User: I want to learn what makes a nanobody better against one acidic, greasy patch. The target is the 4Fe-4S Wbl-type domain-containing protein from Intrasporangiaceae, perhaps one domain of it. The site sets carboxylates beside exposed hydrophobic side chains, so a binder has to answer negative charge and cover grease at once. Here are the sequences.

Target: MGIGIDEFLEKRVRDDERLGREALAKMPTEDSRLLEASDGRVSATGWRILRDAALKREMIFSHDDYLELPADGRPPVVECVTCRELYPCQSLRIAVAVYADHPTYNPAWRPFEPDTRAD
Starting nanobody: QVQLQESGGGTVQPGGSLKLSCSAAPELTFSLKAMGWFRQAPGQEREFVAGIRRNGIITYYADSVKGRFTISRDNAMNAVYLQMNSVKAEDTAVYYCAASKDRYPLKSPEEVAYWGQGTQVTVSS

Here is the predicted structure of the unmutated complex.
């Protein structure tokens, strides 16, 4: 039984948040952003990881599912609350694709190809 | 183990205002797709009051409270709020925080995965 795209992304975000916090914990108590810029390894990486994770977490909620219940008795339709596309929308698919190498990634979540898109 | 915790209940005069709060356990922040409020007056069945989806955009209200009550959600604080304005004697009840893990509207007790313990609201002159 596979997990949903939102649960997958949230788990990957939690992993990244842990890595970002670990990277920051390795820096001195001085301004780690200045040291990271000069060294280019640990502190710059930690801040970037955490900010990227925050963006992805916001993508989960802003492109969340919405259940449309048609009045005429047709089957329910699950759409993105913002895009009004079938869930998962292209924006969420793109955000999740950064984790496409993860063993539990579902290939059905692959973003739509721009060159193969029908009108 | 406490999964939902209400606060803010009490006595209020007719026409007054009251704000109820409900906090979810931190580990439930992502998994709760909807949160909301039900109420139960003495001798009555538990009835839906208001609900809000995880996205913070989609809200639902019982007809009896529309225009008087406002539901809101703060995912950073892991909390949902019910602002009760222009309260009436008919609003006297135990108010229960409720939460759902699925995408269906949270409008009936059968859809509730977690209940709070309840907080009393009494409207009296």
């Amino acid at each position: 039984m596979g997990i949903g795209i939102d649960e997958f992304l949230e788990k990957r975000v939690r992993d990244d948040e842990r890595l970002g916090r670990e990277a920051l914990a390795k820096m001195p108590t001085e301004d780690s952003r200045l040291l990271e810029a000069s060294d280019g390894r640990v502190s710059a990486t930690g801040w970037r990881i955490l900010r990227d994770a925050a963006l992805k977490r916001e993508m989960i909620f802003s492109h969340d599912d919405y259940l449309e219940l048609p009045a005429d008795g047709r089957p329910p339709v699950v759409e993105c609350v913002t895009c009004r596309e079938l869930y998962p929308c292209q924006s969420l698919r793109i955000a999740v694709a950064v984790y496409a190498d993860h063993p539990t990634y579902n290939p059905a979540w692959r973003p739509f190809e721009p060159d193969t898109r029908a009108d | 183990q406490v999964q939902l915790q209400e606060s803010g209940g009490g006595t209020v005069q007719p026409g007054g205002s009251l704000k109820l709060s409900c906090s979810a356990a931190p580990e439930l922040t992502f998994s709760l797709k909807a949160m909301g409020w039900f109420r139960q007056a003495p001798g009555q069945e538990r009835e839906f009051v208001a609900g809000i989806r995880r996205n913070g955009i989609i809200t639902y209200y019982a007809d009896s409270v529309k225009g008087r009550f406002t539901i809101s959600r703060d995912n950073a604080m892991n909390a949902v709020y019910l602002q009760m304005n222009s309260v009436k004697a008919e609003d006297t009840a135990v108010y229960y925080c409720a939460a759902s893990k699925d995408r269906y509207p949270l409008k009936s007790p059968e859809e509730v995965a977690y209940w709070g313990q309840g907080t009393q609201v009494t409207v009296s002159s």

How does the starting design meet that problem?

Advisor: The structures and binding effects discussed here are all computed; none has been measured in a laboratory. Numbering runs sequentially along each chain.

The target offers Asp6, Glu7, Glu10, Asp64 and Asp65 as acids, with Ile60, Phe61, Tyr66, Leu67, Leu69, Val78 and Val81 as the greasy part. In the binder, CDR1 places Phe30 against the first helix and Ile60, while Lys33 forms salt bridges with Asp6 and Asp65. In CDR2, Arg53 pairs with Asp65, Arg54 pairs with Asp6 and Asp64 and lies on Phe61, Asn55 touches Val81, and Ile58 covers Tyr66 and Val81. In CDR3, Arg103 pairs with Asp65 and packs on Leu67 and Val78, Tyr104 meets Leu67, and Pro105 meets Leu69. This is the current lead until a candidate beats it.

User: Take two CDR2 mutations together, Arg54→Glu + Ile58→Val. What happens?

Advisor: The pair is predicted to destabilize the complex strongly, so the current lead stays. Arg54 had been pairing with the target's Asp6 and Asp64, and Ile58 had been covering Tyr66 and Val81. The model finds no dependable placement for the mutant, so its new contacts are unknown. A likely reason is that Glu54 brings negative charge to acids, but this candidate can't separate the two mutations.

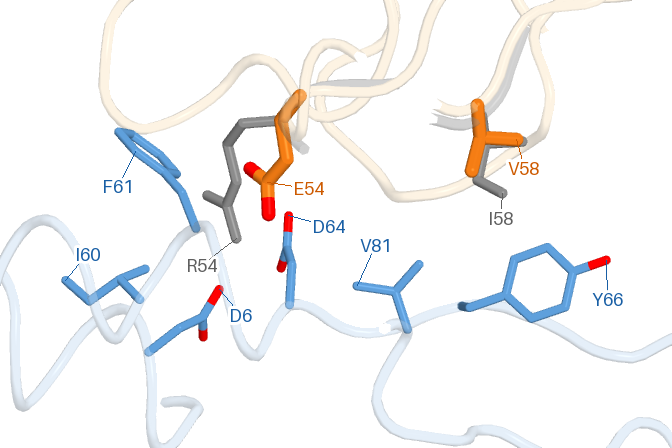
Arg54→Glu + Ile58→Val laid onto the earlier pose, with the old side chains gray, the new ones orange, and target residues including Asp6, Asp64, Tyr66 and Val81 blue. The close-ups each come from a single predicted structure, whose polar contacts are dashed; the discussion ignores those that don't recur across predictions.

User: And Arg54→Glu by itself?

Advisor: Alone, it is still predicted to destabilize the complex by a large margin, and the lead is unchanged. The mutant again has no reliable pose. With only one mutation present, the loss belongs to position 54: a positive side chain that paired with Asp6 and Asp64 becomes a negative one, which probably repels them.

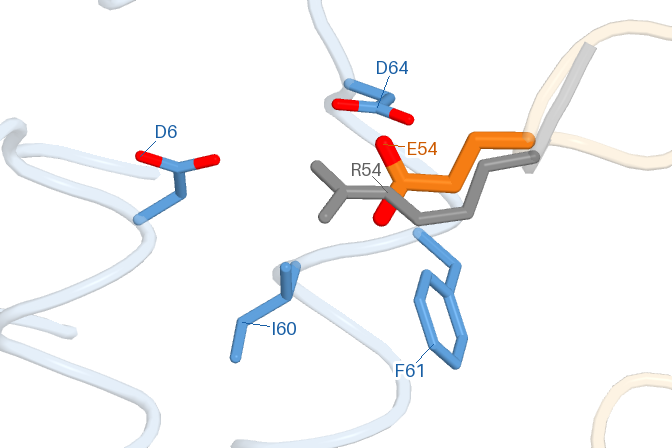
Arg54→Glu laid onto the earlier pose, near the target's Asp6, Ile60, Phe61 and Asp64.

User: Moving to CDR3, what does Arg103→Tyr do? It gives up a charge for an aromatic ring.

Advisor: It is predicted to leave the stability of the complex about where it was, so it isn't carried forward. Tyr103 loses the salt bridge and packing with the target's Asp65 but keeps its packing on Leu67 and Val78. Nearby, Pro105 lets go of Leu69. The retained greasy contacts may compensate for the lost charge pair.

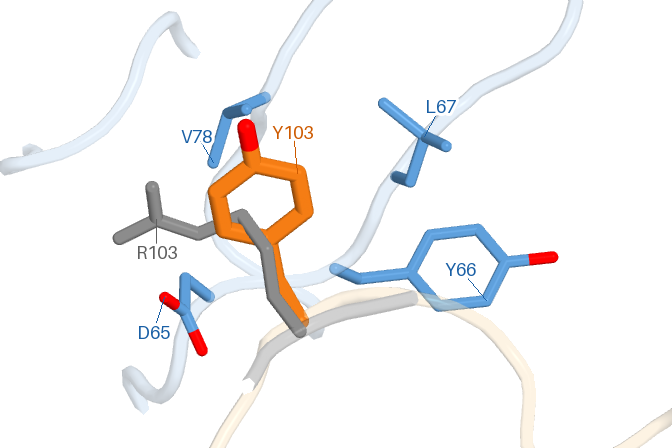
Arg103→Tyr beside the target's Asp65, Tyr66, Leu67 and Val78.

User: What about Arg54→Ile + Tyr104→Val, one mutation in CDR2 and one in CDR3?

Advisor: This candidate is predicted to destabilize the complex strongly, and the lead stands. Arg54 held Asp6 and Asp64, and Tyr104 packed on Leu67; no trustworthy pose shows what replaces those contacts. Ile54 can't form a salt bridge, which plausibly hurts, but the pair doesn't tell us how the loss divides.

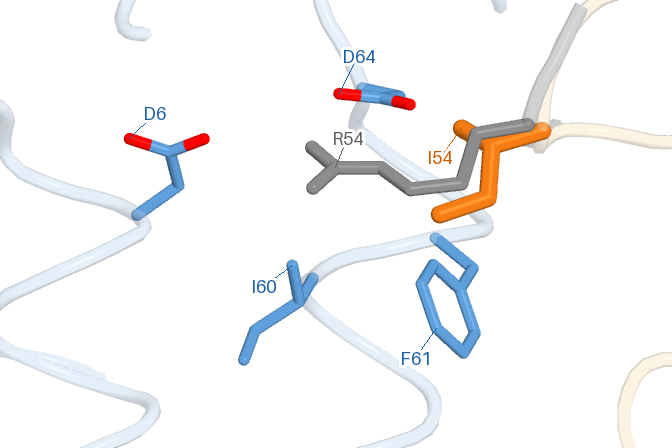
Arg54→Ile laid onto the earlier pose, near the target's Asp6, Ile60, Phe61 and Asp64.

User: Try position 104 alone, then: Tyr104→Arg.

Advisor: The complex is predicted to be neither stabilized nor destabilized to any real extent, and the lead is kept. Arg104 settles on no steady partner, so Tyr104's packing on the target's Leu67 disappears, as does Pro105's on Leu69. The inference is that the tyrosine's contact contributes little.

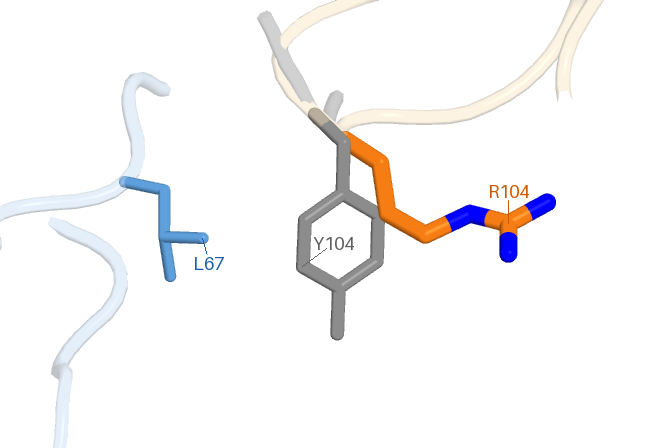
Tyr104→Arg near the target's Leu67.

User: Next, Arg103→His + Pro105→Tyr, both in CDR3.

Advisor: Together they are predicted to destabilize the complex, and neither is kept. Arg103 had bridged to Asp65 and packed on Leu67 and Val78, while Pro105 sat on Leu69. The mutant's pose is too uncertain to show new contacts. Histidine is usually a weaker partner for an acid than arginine, which may contribute, but the effect of Tyr105 can't be split off.

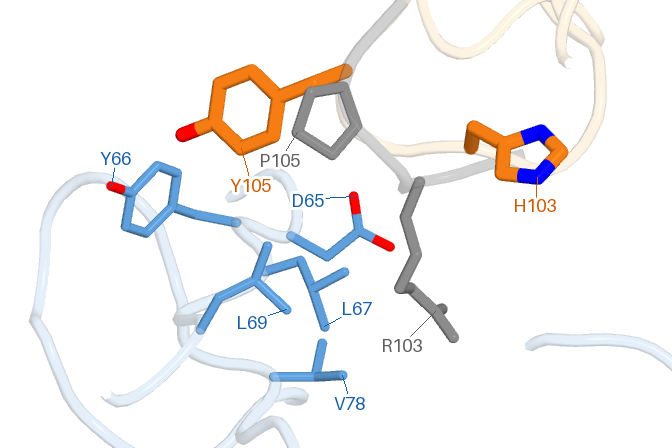
Arg103→His + Pro105→Tyr laid onto the earlier pose, near the target's Asp65, Leu67, Leu69 and Val78.

User: Now Ile58→Gln in CDR2. It puts a polar side chain where a greasy one packs on Tyr66 and Val81.

Advisor: It is predicted to stabilize the complex, and Gln58 joins the current lead. The side chain gives up Val81, stays on Tyr66, adds packing on Leu67 and forms a hydrogen bond to Leu67's backbone. Isoleucine's side chain can't make such a bond, which probably explains part of the gain. Elsewhere, Phe30 shifts from Asp6 and Glu7 toward the target's Arg57 and Phe61, the backbone of Glu27 bonds to Arg14, and Arg103 loses its packing on Asp65.

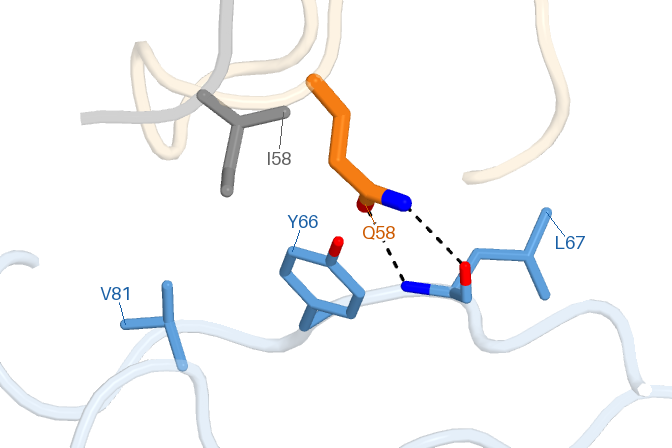
Ile58→Gln near the target's Tyr66, Leu67 and Val81.

User: With Gln58 in place, consider Pro26→Phe + Lys33→Asp in CDR1.

Advisor: The prediction is a strongly destabilized complex, so the lead keeps Pro26 and Lys33. Pro26 made only slight contact with the target's Arg14, whereas Lys33 formed a salt bridge with Asp6. No dependable mutant pose is available. Asp33 would face an acid with another acid, a plausible cause of trouble, though Phe26 may also matter.

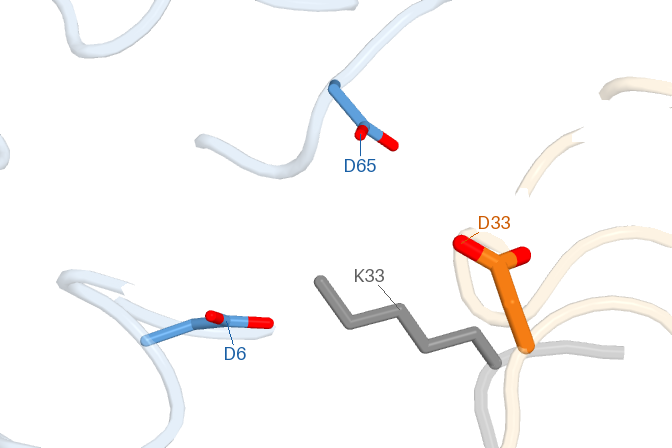
Lys33→Asp near the target's Asp6 and Asp65.

User: Is the charge at position 53 needed? Arg53→Thr tests it.

Advisor: Thr53 is predicted to destabilize the complex strongly, and the mutation is dropped. Arg53, in CDR2, pairs with the target's Asp65. Threonine is shorter and uncharged, so losing that salt bridge is the likely reason, although the model can't place the mutant confidently.

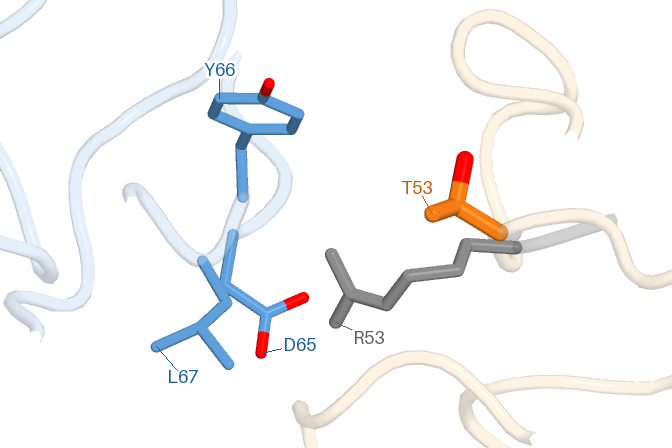
Arg53→Thr near the target's Asp65, Tyr66 and Leu67.

User: What if Asn55, also in CDR2, becomes an aromatic residue: Asn55→Tyr?

Advisor: That too is predicted to destabilize the complex by a large margin, leaving the lead as it was. Asn55's side chain hydrogen-bonds to the backbone of Asp65 and packs on Val81. Tyrosine is much bulkier and may not fit there, but without a reliable pose that remains an inference.

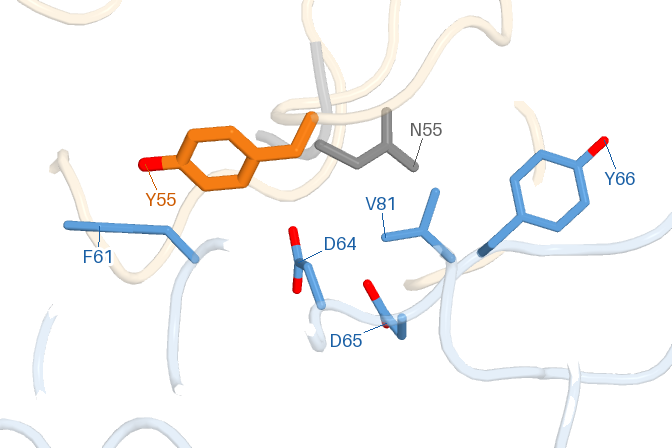
Asn55→Tyr near the target's Phe61, Asp64, Asp65, Tyr66 and Val81.

User: Combine CDR1 and CDR3: Leu28→Tyr + Tyr104→Val.

Advisor: This pair is predicted to stabilize the complex, and both mutations enter the current lead. The contacts don't readily explain why. Neither Leu28 nor Tyr28 holds a steady target contact, and residue 104 only grazes Leu67 before and after. Arg103 regains packing on Asp65, but credit can't be assigned to either mutation.

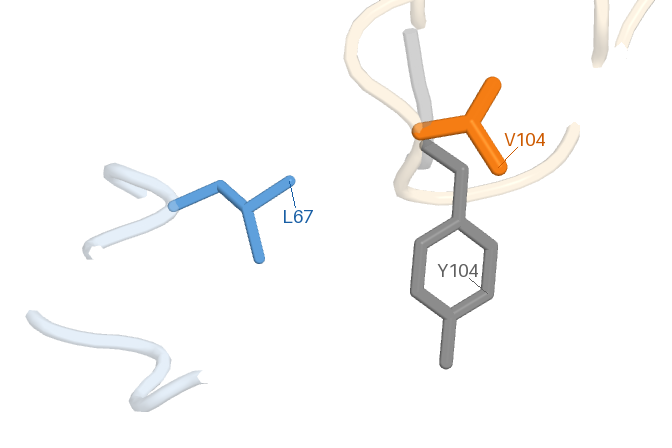
Tyr104→Val near the target's Leu67.

User: From that lead, what do Asn55→Phe + Tyr60→His do in CDR2?

Advisor: They are predicted to destabilize the complex strongly, so both are rejected. Phe55 gains packing on the target's Ile60, Phe61 and Asp64, but the hydrogen bond to Asp65's backbone and the contact with Val81 are gone. Residue 60 moves from a light touch on Leu67 to one on Leu69. Arg103 picks up a salt bridge with Asp6, while Arg54 and the framework's Asn75 both lose Phe61. Added grease apparently doesn't repay the lost polar contact, though the two mutations remain entangled.

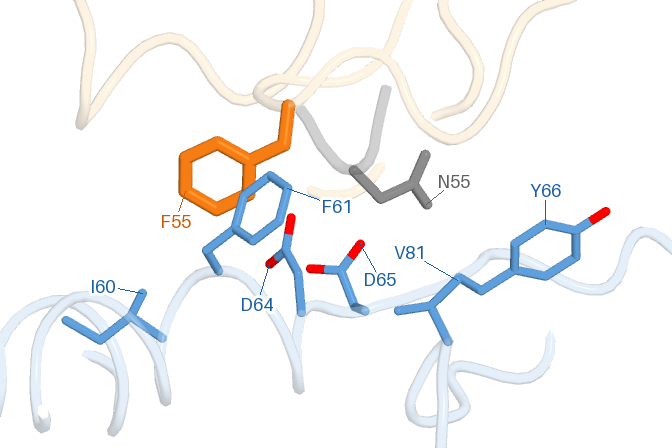
Asn55→Phe near the target's Ile60, Phe61, Asp64, Asp65, Tyr66 and Val81.

User: Val104 is now in the lead. Does a slightly larger side chain, Val104→Ile, change anything?

Advisor: Yes: it is predicted to destabilize the complex, and Val104 stays. Both side chains only brush the target's Leu67, so the listed contacts give no clear reason.

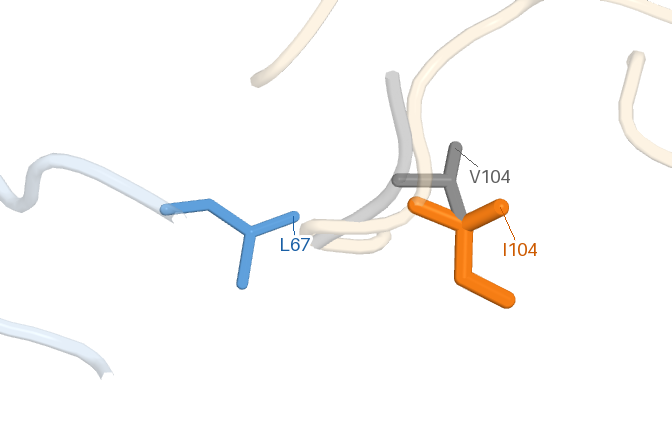
Val104→Ile near the target's Leu67.

User: How about Arg53→Lys + Arg103→Ser? The first keeps its positive charge; the second doesn't.

Advisor: The outcome is a complex predicted to be strongly destabilized, and both arginines remain. Lys53 keeps the charge but not the salt bridge with Asp65, and merely grazes Leu67. Ser103 loses its own bridge to Asp65 and its packing on Val78. Asn55 gains contact with Asp64. Weakened pairing with Asp65 is the likely problem, shared between the two positions in unknown proportion.

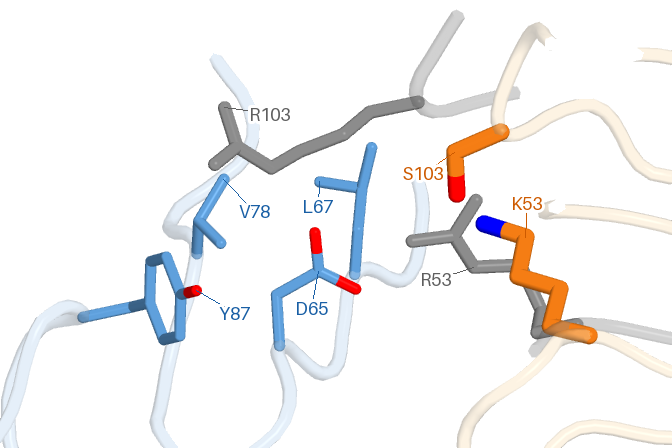
Arg53→Lys + Arg103→Ser near the target's Asp65, Leu67, Val78 and Tyr87.

User: And Arg54→Glu + Pro105→Asp, placing acids in both CDR2 and CDR3?

Advisor: They are predicted to destabilize the complex strongly, and the lead doesn't change. Arg54 was pairing with the target's Asp6 and Asp64; Pro105 was packing on Leu67. The mutant has no settled pose. Glu54 already looks harmful alone, probably through repulsion, while any share from Asp105 is unresolved.

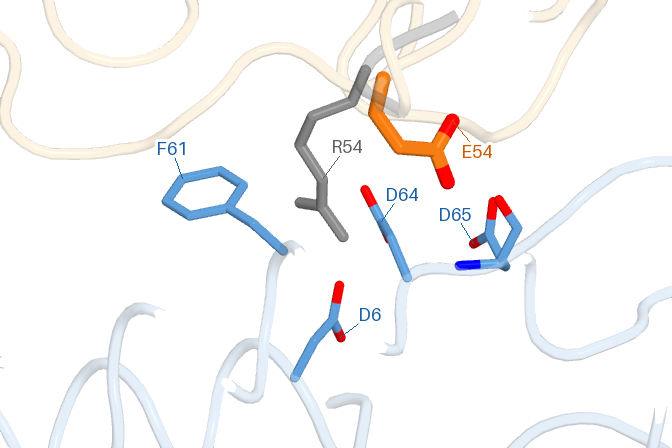
Arg54→Glu laid onto the earlier pose, near the target's Asp6, Phe61, Asp64 and Asp65.

User: Now Phe30→Val + Arg103→Tyr, a smaller CDR1 side chain with an aromatic one in CDR3.

Advisor: The two together are predicted to stabilize the complex, and both are carried forward. Val30 keeps Asp6, Glu10 and Ile60, gains Glu7 and leaves Phe61. Tyr103 still packs on Asp65 and Val78 but loses the salt bridge. Lys33 and Arg54 now both pair with Asp65, which may cover that loss. Ser31 gains Glu7, and Asn55 loses Val81. Arg103→Tyr alone was neutral in the starting design, but the background has changed, so the gain can't be credited to Val30 alone.

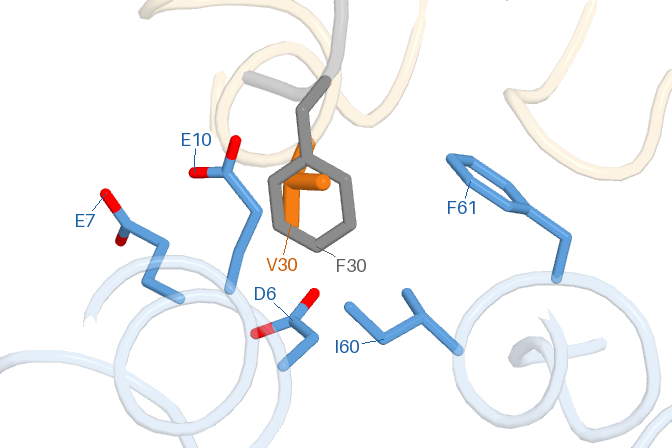
Phe30→Val near the target's Asp6, Glu7, Glu10, Ile60 and Phe61.

User: With those in place, try Ile57→Asp + Tyr60→Phe in CDR2.

Advisor: This candidate is predicted to destabilize the complex, so Ile57 and Tyr60 are retained. Ile57's faint contact with the target's Val81 vanishes, while Phe60 packs on Leu69 instead of lightly touching Leu67 and Leu69. A new acid near an acidic site is a plausible drawback, but the pair doesn't isolate it.

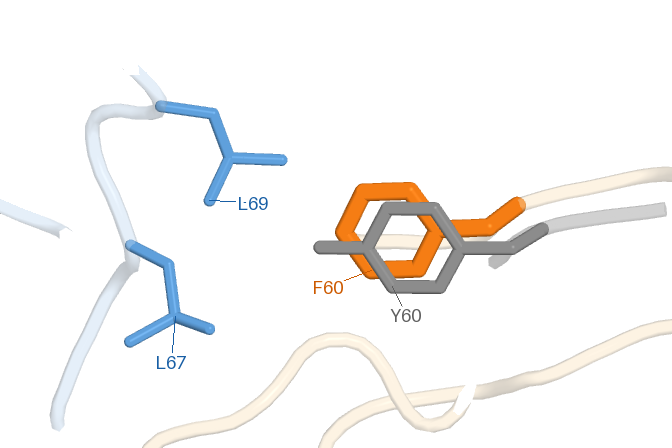
Tyr60→Phe near the target's Leu67 and Leu69.

User: Does Gln58 still matter in this background? Gln58→Ile puts the original residue back.

Advisor: It does: the reversal is predicted to destabilize the complex strongly, and Gln58 remains. Ile58 returns to Tyr66 and Val81 but loses Leu67 and the hydrogen bond to its backbone. Ser31 loses Glu7, Asn55 loses its bond to Asp65's backbone, and Pro105 loses Leu69, while Val30 gains Phe61. Losing polar contacts with the strand probably outweighs the greasy ones gained.

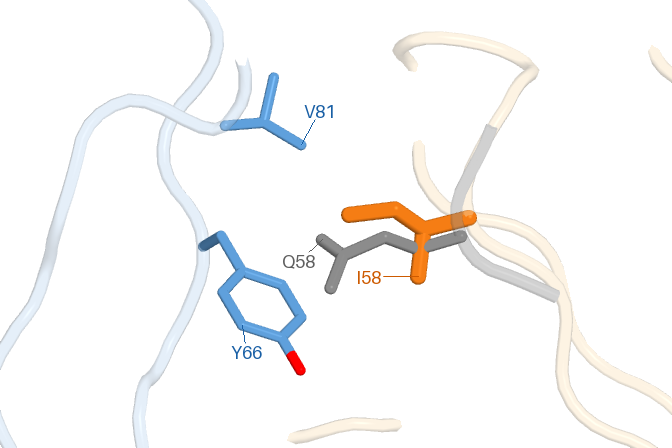
Gln58→Ile, with the old binder laid onto the new pose, near the target's Tyr66 and Val81.

User: Which design is best overall, then?

Advisor: The best is the current lead carrying Leu28→Tyr, Phe30→Val, Ile58→Gln, Arg103→Tyr and Tyr104→Val. Relative to the starting design, these mutations together are predicted to stabilize the complex by a large margin.

Best design: QVQLQESGGGTVQPGGSLKLSCSAAPEYTVSLKAMGWFRQAPGQEREFVAGIRRNGIQTYYADSVKGRFTISRDNAMNAVYLQMNSVKAEDTAVYYCAASKDYVPLKSPEEVAYWGQGTQVTVSS

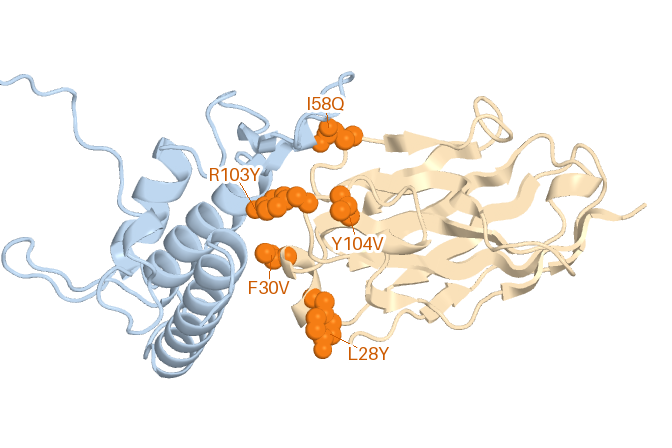
The whole final complex, with the target pale blue, the binder pale orange, and side chains that differ from the start shown as orange spheres.

User: What does this target want from a binder?

Advisor: The predictions favor positive charge in the middle of the site. Arg54 answers Asp6, Asp64 and Asp65; glutamate there is strongly unfavorable even alone, and isoleucine fails in a pair. Arg53 answers Asp65; threonine fails alone, and lysine fails alongside Ser103. Lys33 pairs with Asp6 and Asp65, and its swap to aspartate fails, though only tested together with Phe26.

Beside those charges, they favor compact polar side chains that reach the target's backbone. Gln58 is the clearest case, since it helps when introduced and hurts when removed. Asn55 also looks worth keeping: tyrosine fails alone, and phenylalanine fails in a pair.

At the edges, modest packing seems enough. Val30 suits the helix and Ile60, and Tyr103 can replace arginine while packing on Asp65 and Val78, but their joint gain isn't separated. Val104 is favored over isoleucine, for reasons the contacts don't show. Pro105 touches Leu69; its replacements were tried only in losing pairs, so its own importance is uncertain, as is the benefit of Tyr28.

What to avoid, on these predictions, is acid facing the target's carboxylates, loss of the CDR2 arginines, and bulk at position 55 bought at the cost of a hydrogen bond.